Side-chain changes in a nanobody against ribonuclease VapC

The target is ribonuclease VapC from Actinomycetota: MIVIEASAMIGALVDEPANPELLALLADEELHAPALLDFEVASALRGHVRGGLLDRARLDEAVEDFAALHIGRHHMTEALGEILELRDNFTAYDAAYVVLARVLAVPLVTSDAKMREAERLGARVQLFRPGTD

The starting binder is a 118-residue nanobody: QVQLVESGGGLVQPGGSLRLSCAASGFSFSSAFLTWVRQAPGKGPEWIAVIYLSGTRQRTDSTKGRFTISRDNAKNTLYLQMTSLKPEDTALYYCAKARILLRRFDYRGPGTQVTVSS

Structure prediction before any mutation:
């Protein structure tokens, strides 16, 4: 069981190639995320298309692939206090992933090196490099 | 009306070379992840190589250094250049449009037979 953070989810969807260890982890683990993941994925895909990095056919496939994944989504209303306690280290968006991973007592899976700071805050972090060996 | 049609298979001696072609139509070829798969009699399918839109390639260890996947978007054609062929390379070879994250195919061709024997 893992918490999947937006940067890792996006890398799995659009990187060429995606990190093969990350792809294996996503195939084998029960996936969890804050419900905001959907909007972070949508925002990143929008940015890729507007930036000319992703055409319409690839966008449609990325959306279909994301929708086909079984991800346990969590509402973070009752965790807002814990999220805000992390305000000096993380944005509320990033803190939501950190808090969820602590509450579930599972690794936080990310491709964003800044998330490693969460180890000092009692989270386990698995960092995957963007789609290169 | 999606079509994937392989060609270039045949009988070849060990150490020989072949170039397989896959002509594609009915989908956005330039926006597709494409792969070569082989299946020997009585065995499961083996993903040999994948080519991404960027031109980045991934290959299986068993064919590493001997097989090269490439694509020509102007001709809607996928290629597999095979060298240093071995008897264990004998199989039906087919191309497919891949969904890499989901580990499945949207479409596949009927395949072309490659037979490596003395």
């Amino acid at each position: 069981m893992i918490v999947i953070e937006a940067s890792a989810m996006i890398g799995a969807l659009v990187d060429e190639p995606a990190n093969p260890e990350l792809l294996a982890l996503l195939a084998d683990e029960e996936l969890h995320a804050p419900a905001l993941l959907d909007f972070e994925v949508a925002s990143a895909l929008r940015g890729h298309v507007r930036g000319g990095l992703l055409d319409r056919a690839r966008l449609d496939e990325a959306v279909e692939d994301f929708a086909a994944l079984h991800i346990g989504r969590h509402h973070m209303t009752e965790a807002l206090g814990e999220i805000l306690e992390l305000r000096d280290n993380f944005t509320a968006y990033d803190a939501a992933y950190v808090v969820l991973a602590r509450v579930l007592a599972v690794p936080l899976v990310t491709s964003d090196a800044k998330m490693r700071e969460a180890e000092r805050l009692g989270a386990r972090v698995q960092l995957f490099r963007p789609g290169t060996d | 009306q999606v079509q994937l049609v392989e060609s270039g298979g045949g009988l070849v001696q060990p150490g020989g070379s072949l170039r397989l072609s896959c002509a594609a139509s009915g989908f956005s070829f330039s926006s597709a992840f494409l792969t070569w798969v082989r299946q020997a009699p009585g065995k499961g399918p083996e993903w040999i190589a994948v080519i991404y839109l960027s031109g980045t390639r991934q290959r299986t260890d068993s064919t590493k250094g001997r097989f090269t996947i490439s694509r020509d978007n102007a001709k809607n054609t996928l290629y597999l250049q095979m060298t240093s062929l071995k008897p264990e390379d004998t199989a039906l070879y087919y191309c497919a449009k891949a969904r890499i994250l989901l580990r499945r195919f949207d479409y596949r061709g009927p395949g072309t037979q490659v037979t490596v024997s003395s």

The site on the target includes a loop carrying Glu16, Pro17 and Ala18, a helix bearing Arg58, Glu61, Glu64 and Asp65, and nonpolar helical residues such as Ala12, Leu13 and Leu23. Numbering is sequential along each chain, not by an antibody scheme. All structures and binding outcomes here are computed, not measured. Each round makes one mutation in the parent sequence, the best design so far.

Problem 1. Should the CDR1 mutation F33L make the nanobody bind worse than the starting sequence?

Solution. No, it is predicted to bind better, and F33L is kept. The binder's Phe33 lies against target Glu16 and Arg58, while leucine touches only Arg58. The smaller nonpolar side chain may fit this space more comfortably than a rigid ring.

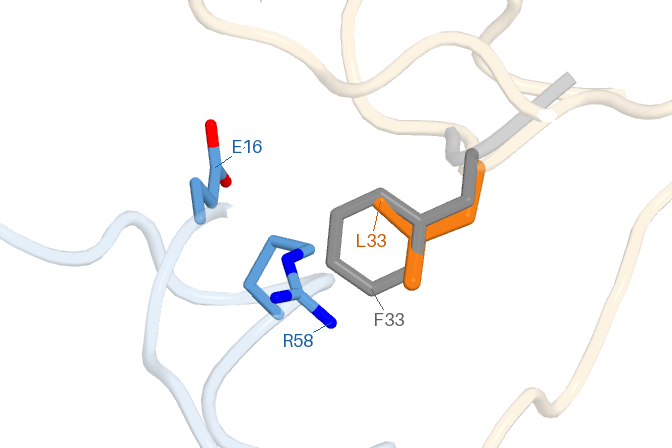
F33L, with the old side chain gray, the new one orange, and target Glu16 and Arg58 blue. Dashes in these pictures mark polar contacts in a single prediction; a bond that most other predictions lack is treated as absent in the text.

Problem 2. We need a binder at least as good as the parent sequence. Does T56A, in CDR2, clear that bar?

Solution. Yes, it is predicted to surpass it, and T56A is carried forward. Alanine keeps threonine's contact with target Glu16 but gives up Pro17, while the binder's Tyr52 and Gln58 gain hydrogen bonds to the backbone of target Ala18. Trimming the side chain may let these neighbours settle closer.

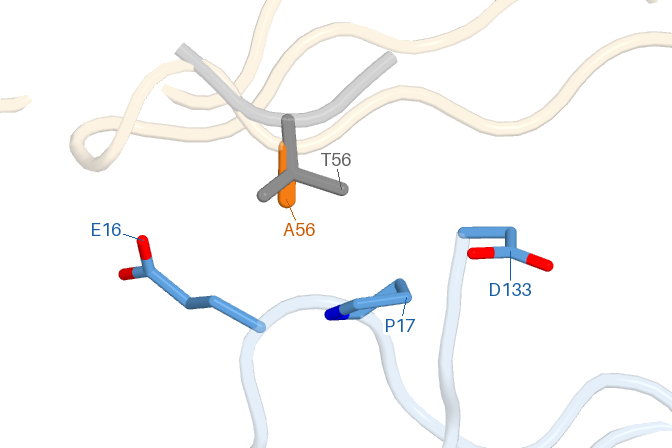
T56A beside target Glu16, Pro17 and Asp133.

Problem 3. Is the CDR1 variant L33E a stronger or weaker binder than the parent sequence?

Solution. Far weaker, by prediction. Leu33 rests against target Arg58, but the glutamate variant cannot be placed reliably. Although glutamate could pair with arginine, the cost of burying a charge near target Glu16 may outweigh that attraction.

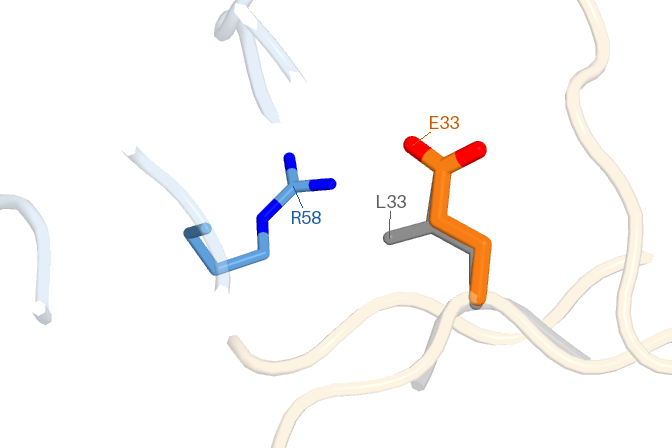
L33E beside target Arg58.

Problem 4. Does S54F, in CDR2, favour or disfavour binding?

Solution. It is predicted to disfavour binding strongly. Ser54 hydrogen-bonds to target Glu16 through both backbone and side chain. Phenylalanine removes the hydroxyl and adds bulk, either of which could explain why no dependable complex emerges.

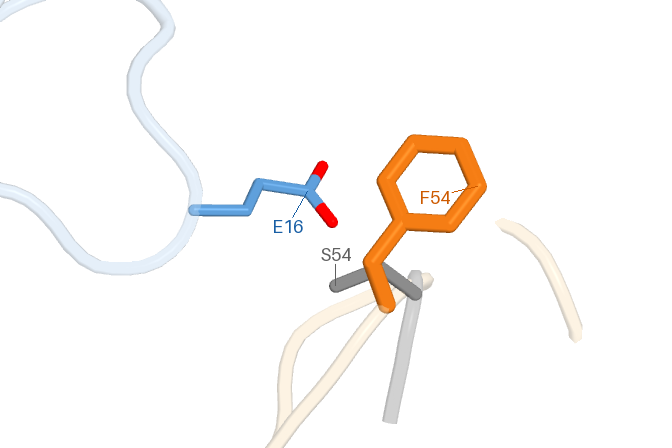
S54F laid onto the earlier design's pose, with target Glu16.

Problem 5. Would the CDR3 variant R104Y outcompete the parent sequence for the target?

Solution. No, it is expected to lose by a wide margin. Arg104 has no lasting contact with the target, and the tyrosine variant's placement is uncertain, so the contacts do not explain the loss.

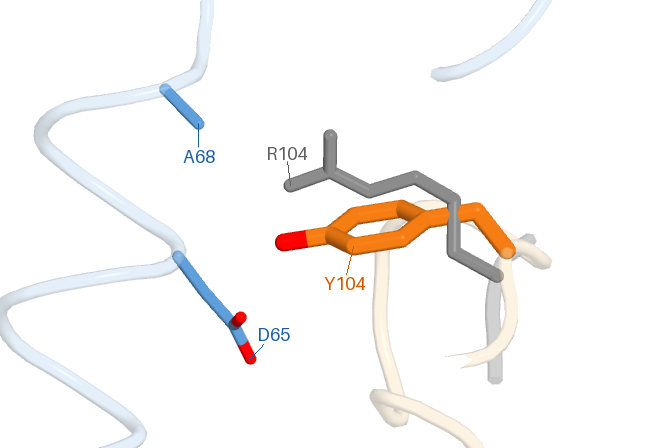
R104Y with target Asp65 and Ala68.

Problem 6. Would Q58V, in CDR2, hurt how the binder sticks?

Solution. No real effect is predicted, and Gln58 stays. Valine still touches target Pro17 but cannot make glutamine's hydrogen bond to the backbone of Ala18. That bond seems dispensable, or nonpolar contact makes up for it.

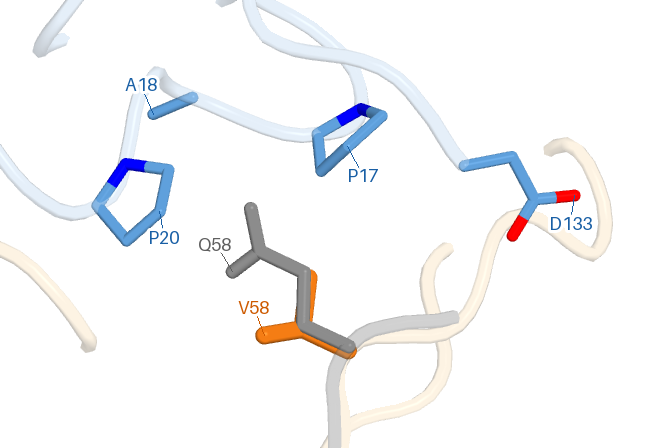
Q58V among target Pro17, Ala18, Pro20 and Asp133.

Problem 7. Should the CDR1 variant L33V bind worse than the parent sequence?

Solution. No, its predicted binding is about the same, and Leu33 stays. The shorter valine only grazes target Arg58, and the binder's Leu53 loses its backbone hydrogen bond to target Glu16. Modest size and nonpolar character may matter more here than close contact with Arg58.

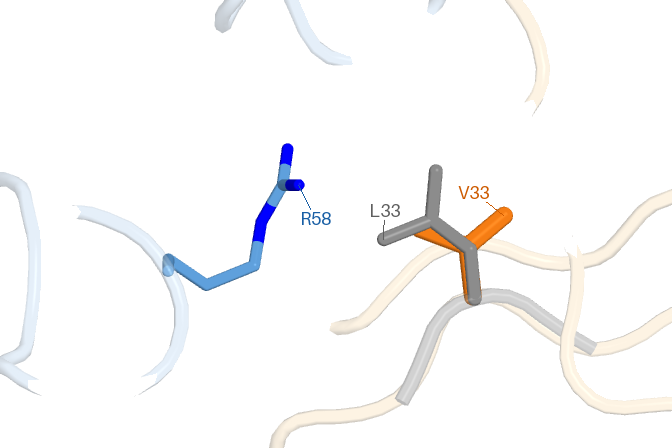
L33V beside target Arg58.

Problem 8. Is the CDR3 variant R103T at least as good as the parent sequence?

Solution. No, it is predicted to fall far short. Arg103 leans on target Ala27, and the threonine variant finds no convincing bound position. Arginine's reach, or its charge near an acidic surface, may be what is missed.

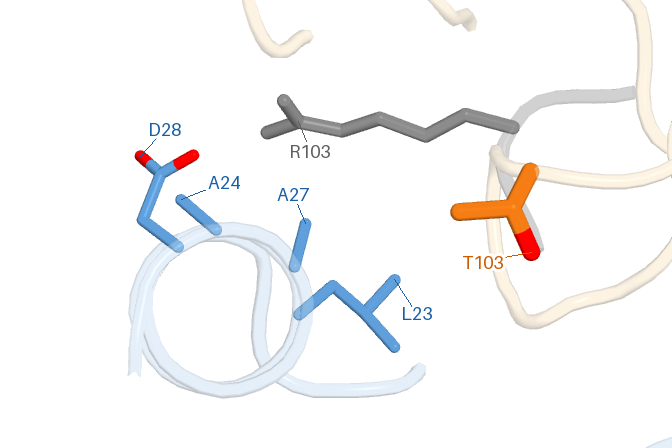
R103T with target Leu23, Ala24, Ala27 and Asp28.

Problem 9. Does K97I, in CDR3, make a stronger binder or a weaker one?

Solution. A much weaker one, as modelled. Lys97 forms a salt bridge with target Glu61, which isoleucine cannot do, and the variant yields no trustworthy complex. The lysine may also offset repulsion between that glutamate and the binder's nearby Asp106.

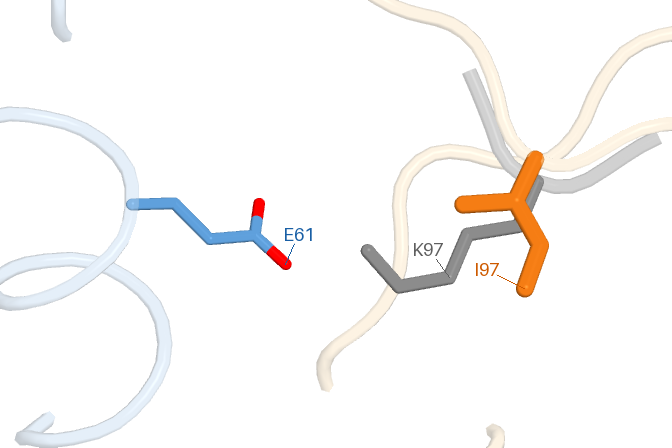
K97I laid onto the earlier design's pose, with target Glu61.

Problem 10. Does L53W, in CDR2, favour or disfavour binding?

Solution. It is predicted to do neither, so the parent sequence stands. Like leucine, tryptophan touches target Arg58 and hydrogen-bonds to Glu16. It also lies against Glu16, and the binder's Ile100 reaches target Leu23. However, the binder's Leu33 loses contact with Arg58 and its Ser54 loses the backbone bond to Glu16, so gains and losses plausibly cancel.

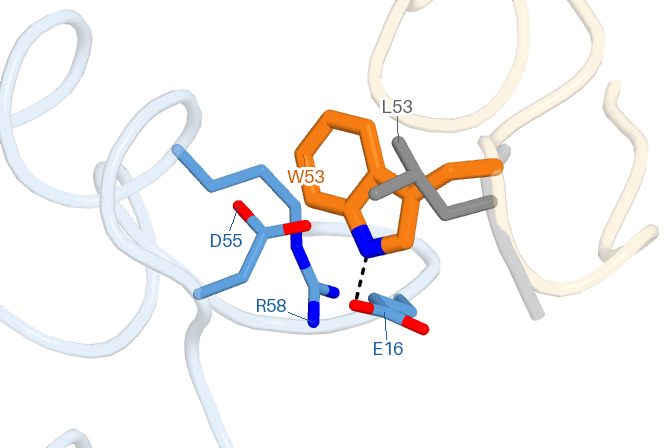
L53W among target Glu16, Asp55 and Arg58.

Problem 11. Would the CDR2 variant S54K outcompete the parent sequence?

Solution. No, it is expected to lose heavily. Lysine might seem a natural partner for target Glu16, yet the variant has no reliable binding geometry. Together with S54F, this suggests that the position needs serine's small size and short-range hydrogen bonding.

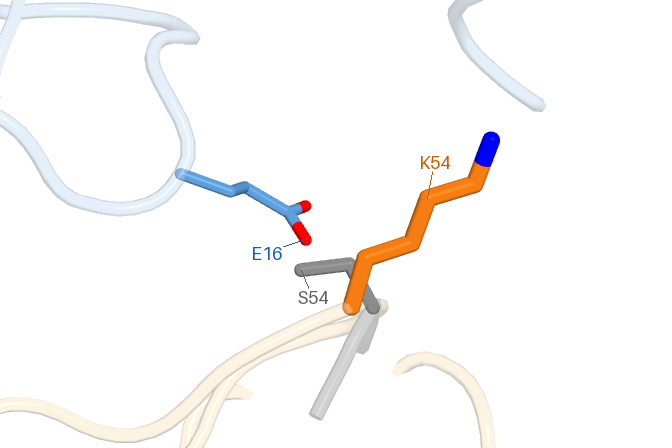
S54K laid onto the earlier design's pose, with target Glu16.

Problem 12. Would R57G, in CDR2, hurt the binder's grip?

Solution. Yes, it is predicted to hurt badly. Arg57 only brushes target Asp133, too little to explain why the variant cannot be placed with confidence. Glycine may loosen the loop here, or the lost positive charge may matter.

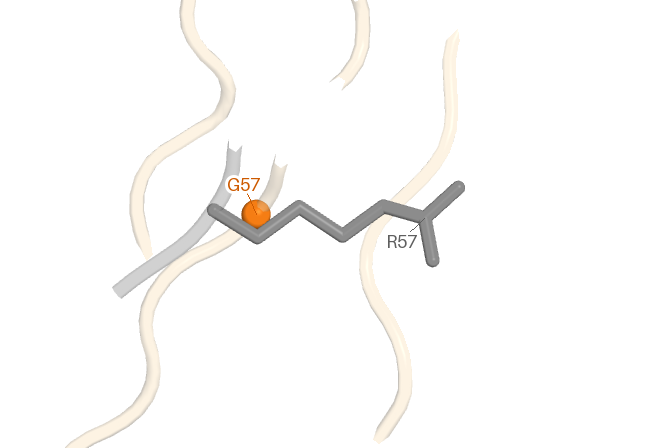
R57G laid onto the earlier design's pose, with no target residue close enough to draw.

Problem 13. Should the CDR3 variant R104E bind worse than the parent sequence?

Solution. No, it is expected to bind about equally, and Arg104 stays. Neither side chain holds a steady contact with the target. Since charge reversal is tolerated, the loss with R104Y probably reflects something about tyrosine rather than the missing charge.

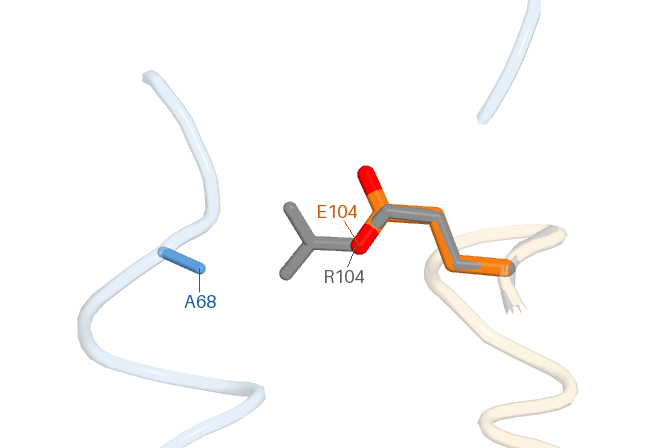
R104E with target Ala68.

Problem 14. Does A56V, in CDR2, at least match the parent sequence?

Solution. No, its predicted binding falls short. Valine keeps the contact with target Glu16 and regains threonine's contact with Pro17, but the binder's Ser54 no longer nestles against Glu16. Valine and threonine both branch near the backbone and both trail alanine, which suggests crowding.

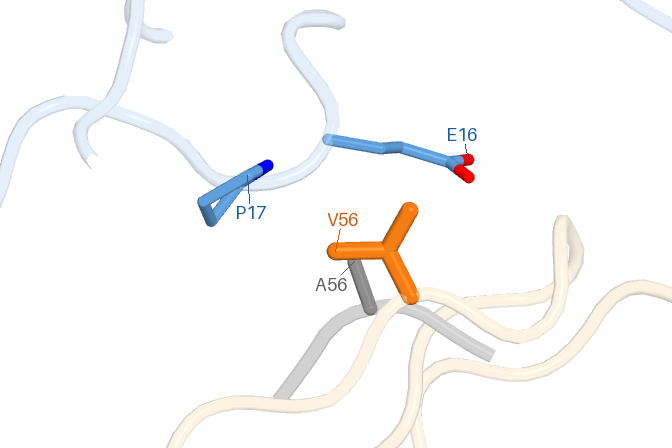
A56V beside target Glu16 and Pro17.

Problem 15. Is the CDR2 variant L53G a stronger or weaker binder than the parent sequence?

Solution. Stronger, by prediction, and L53G is kept. Glycine gives up leucine's contact with target Arg58 and its backbone bond to Glu16, which it now only skims. The binder's Ala56 also leaves Glu16, while its Ile100 gains target Leu23. L53W made that same gain without benefit, so contacts alone do not explain the result; glycine may let the loop adopt a more suitable shape.

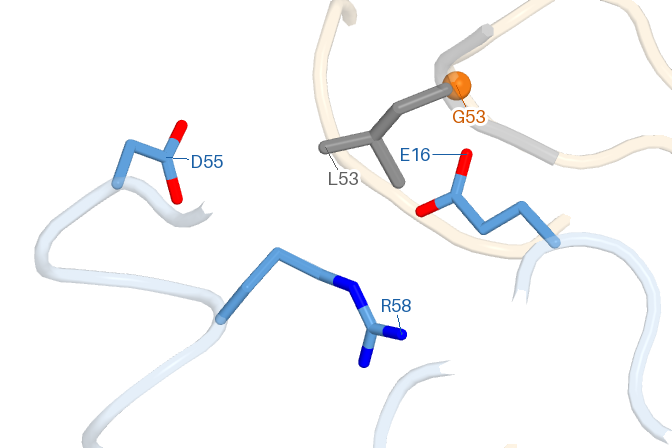
L53G among target Glu16, Asp55 and Arg58.

Problem 16. With Gly53 in place, does the CDR1 mutation L33F favour or disfavour binding?

Solution. It is predicted to disfavour binding strongly, so Leu33 stays. Leucine now has no steady target contact, yet restoring phenylalanine leaves no credible complex. As in the first round, the ring fares worse, perhaps because it crowds the interface or the binder's own loops.

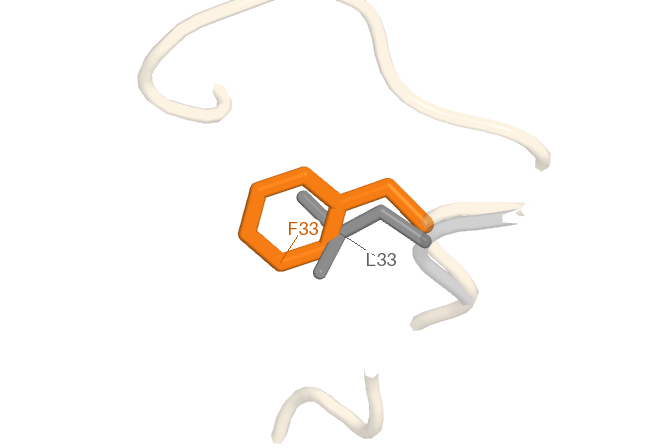
L33F laid onto the earlier design's pose, with no target residue close enough to draw.

The best design overall carries F33L/L53G/T56A: QVQLVESGGGLVQPGGSLRLSCAASGFSFSSALLTWVRQAPGKGPEWIAVIYGSGARQRTDSTKGRFTISRDNAKNTLYLQMTSLKPEDTALYYCAKARILLRRFDYRGPGTQVTVSS

It is predicted to bind far better than the starting sequence, with moderate confidence in the modelled interface.

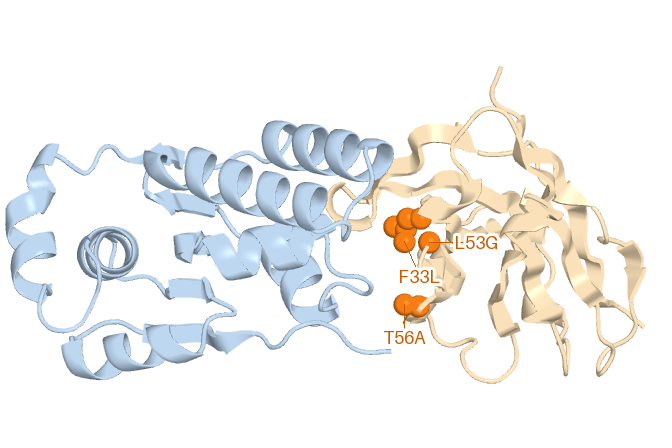
The final complex, with the target pale blue, the binder pale orange and the side chains that differ from the start as orange spheres.

The predictions favour a binder that holds the target's Glu16–Ala18 loop through Tyr52, Ser54 and either glutamine or valine at 58. They favour positive charge against the acidic helix, where the binder's Lys97 pairs with Glu61 and its Arg99 with Glu64 and Asp65. The binder's Ile100, Leu101 and Leu102 add nonpolar contact and its Ser31 hydrogen-bonds to target Asp55, though these four, like Tyr52 and Arg99, are untested by mutation.

Around those contacts, the predictions favour less bulk in the binder: leucine or valine at 33, glycine at 53 and alanine at 56. They argue for keeping Lys97, Arg57 and Arg103, and for avoiding phenylalanine or glutamate at 33, large side chains at 54, branched ones at 56 and tyrosine at 104.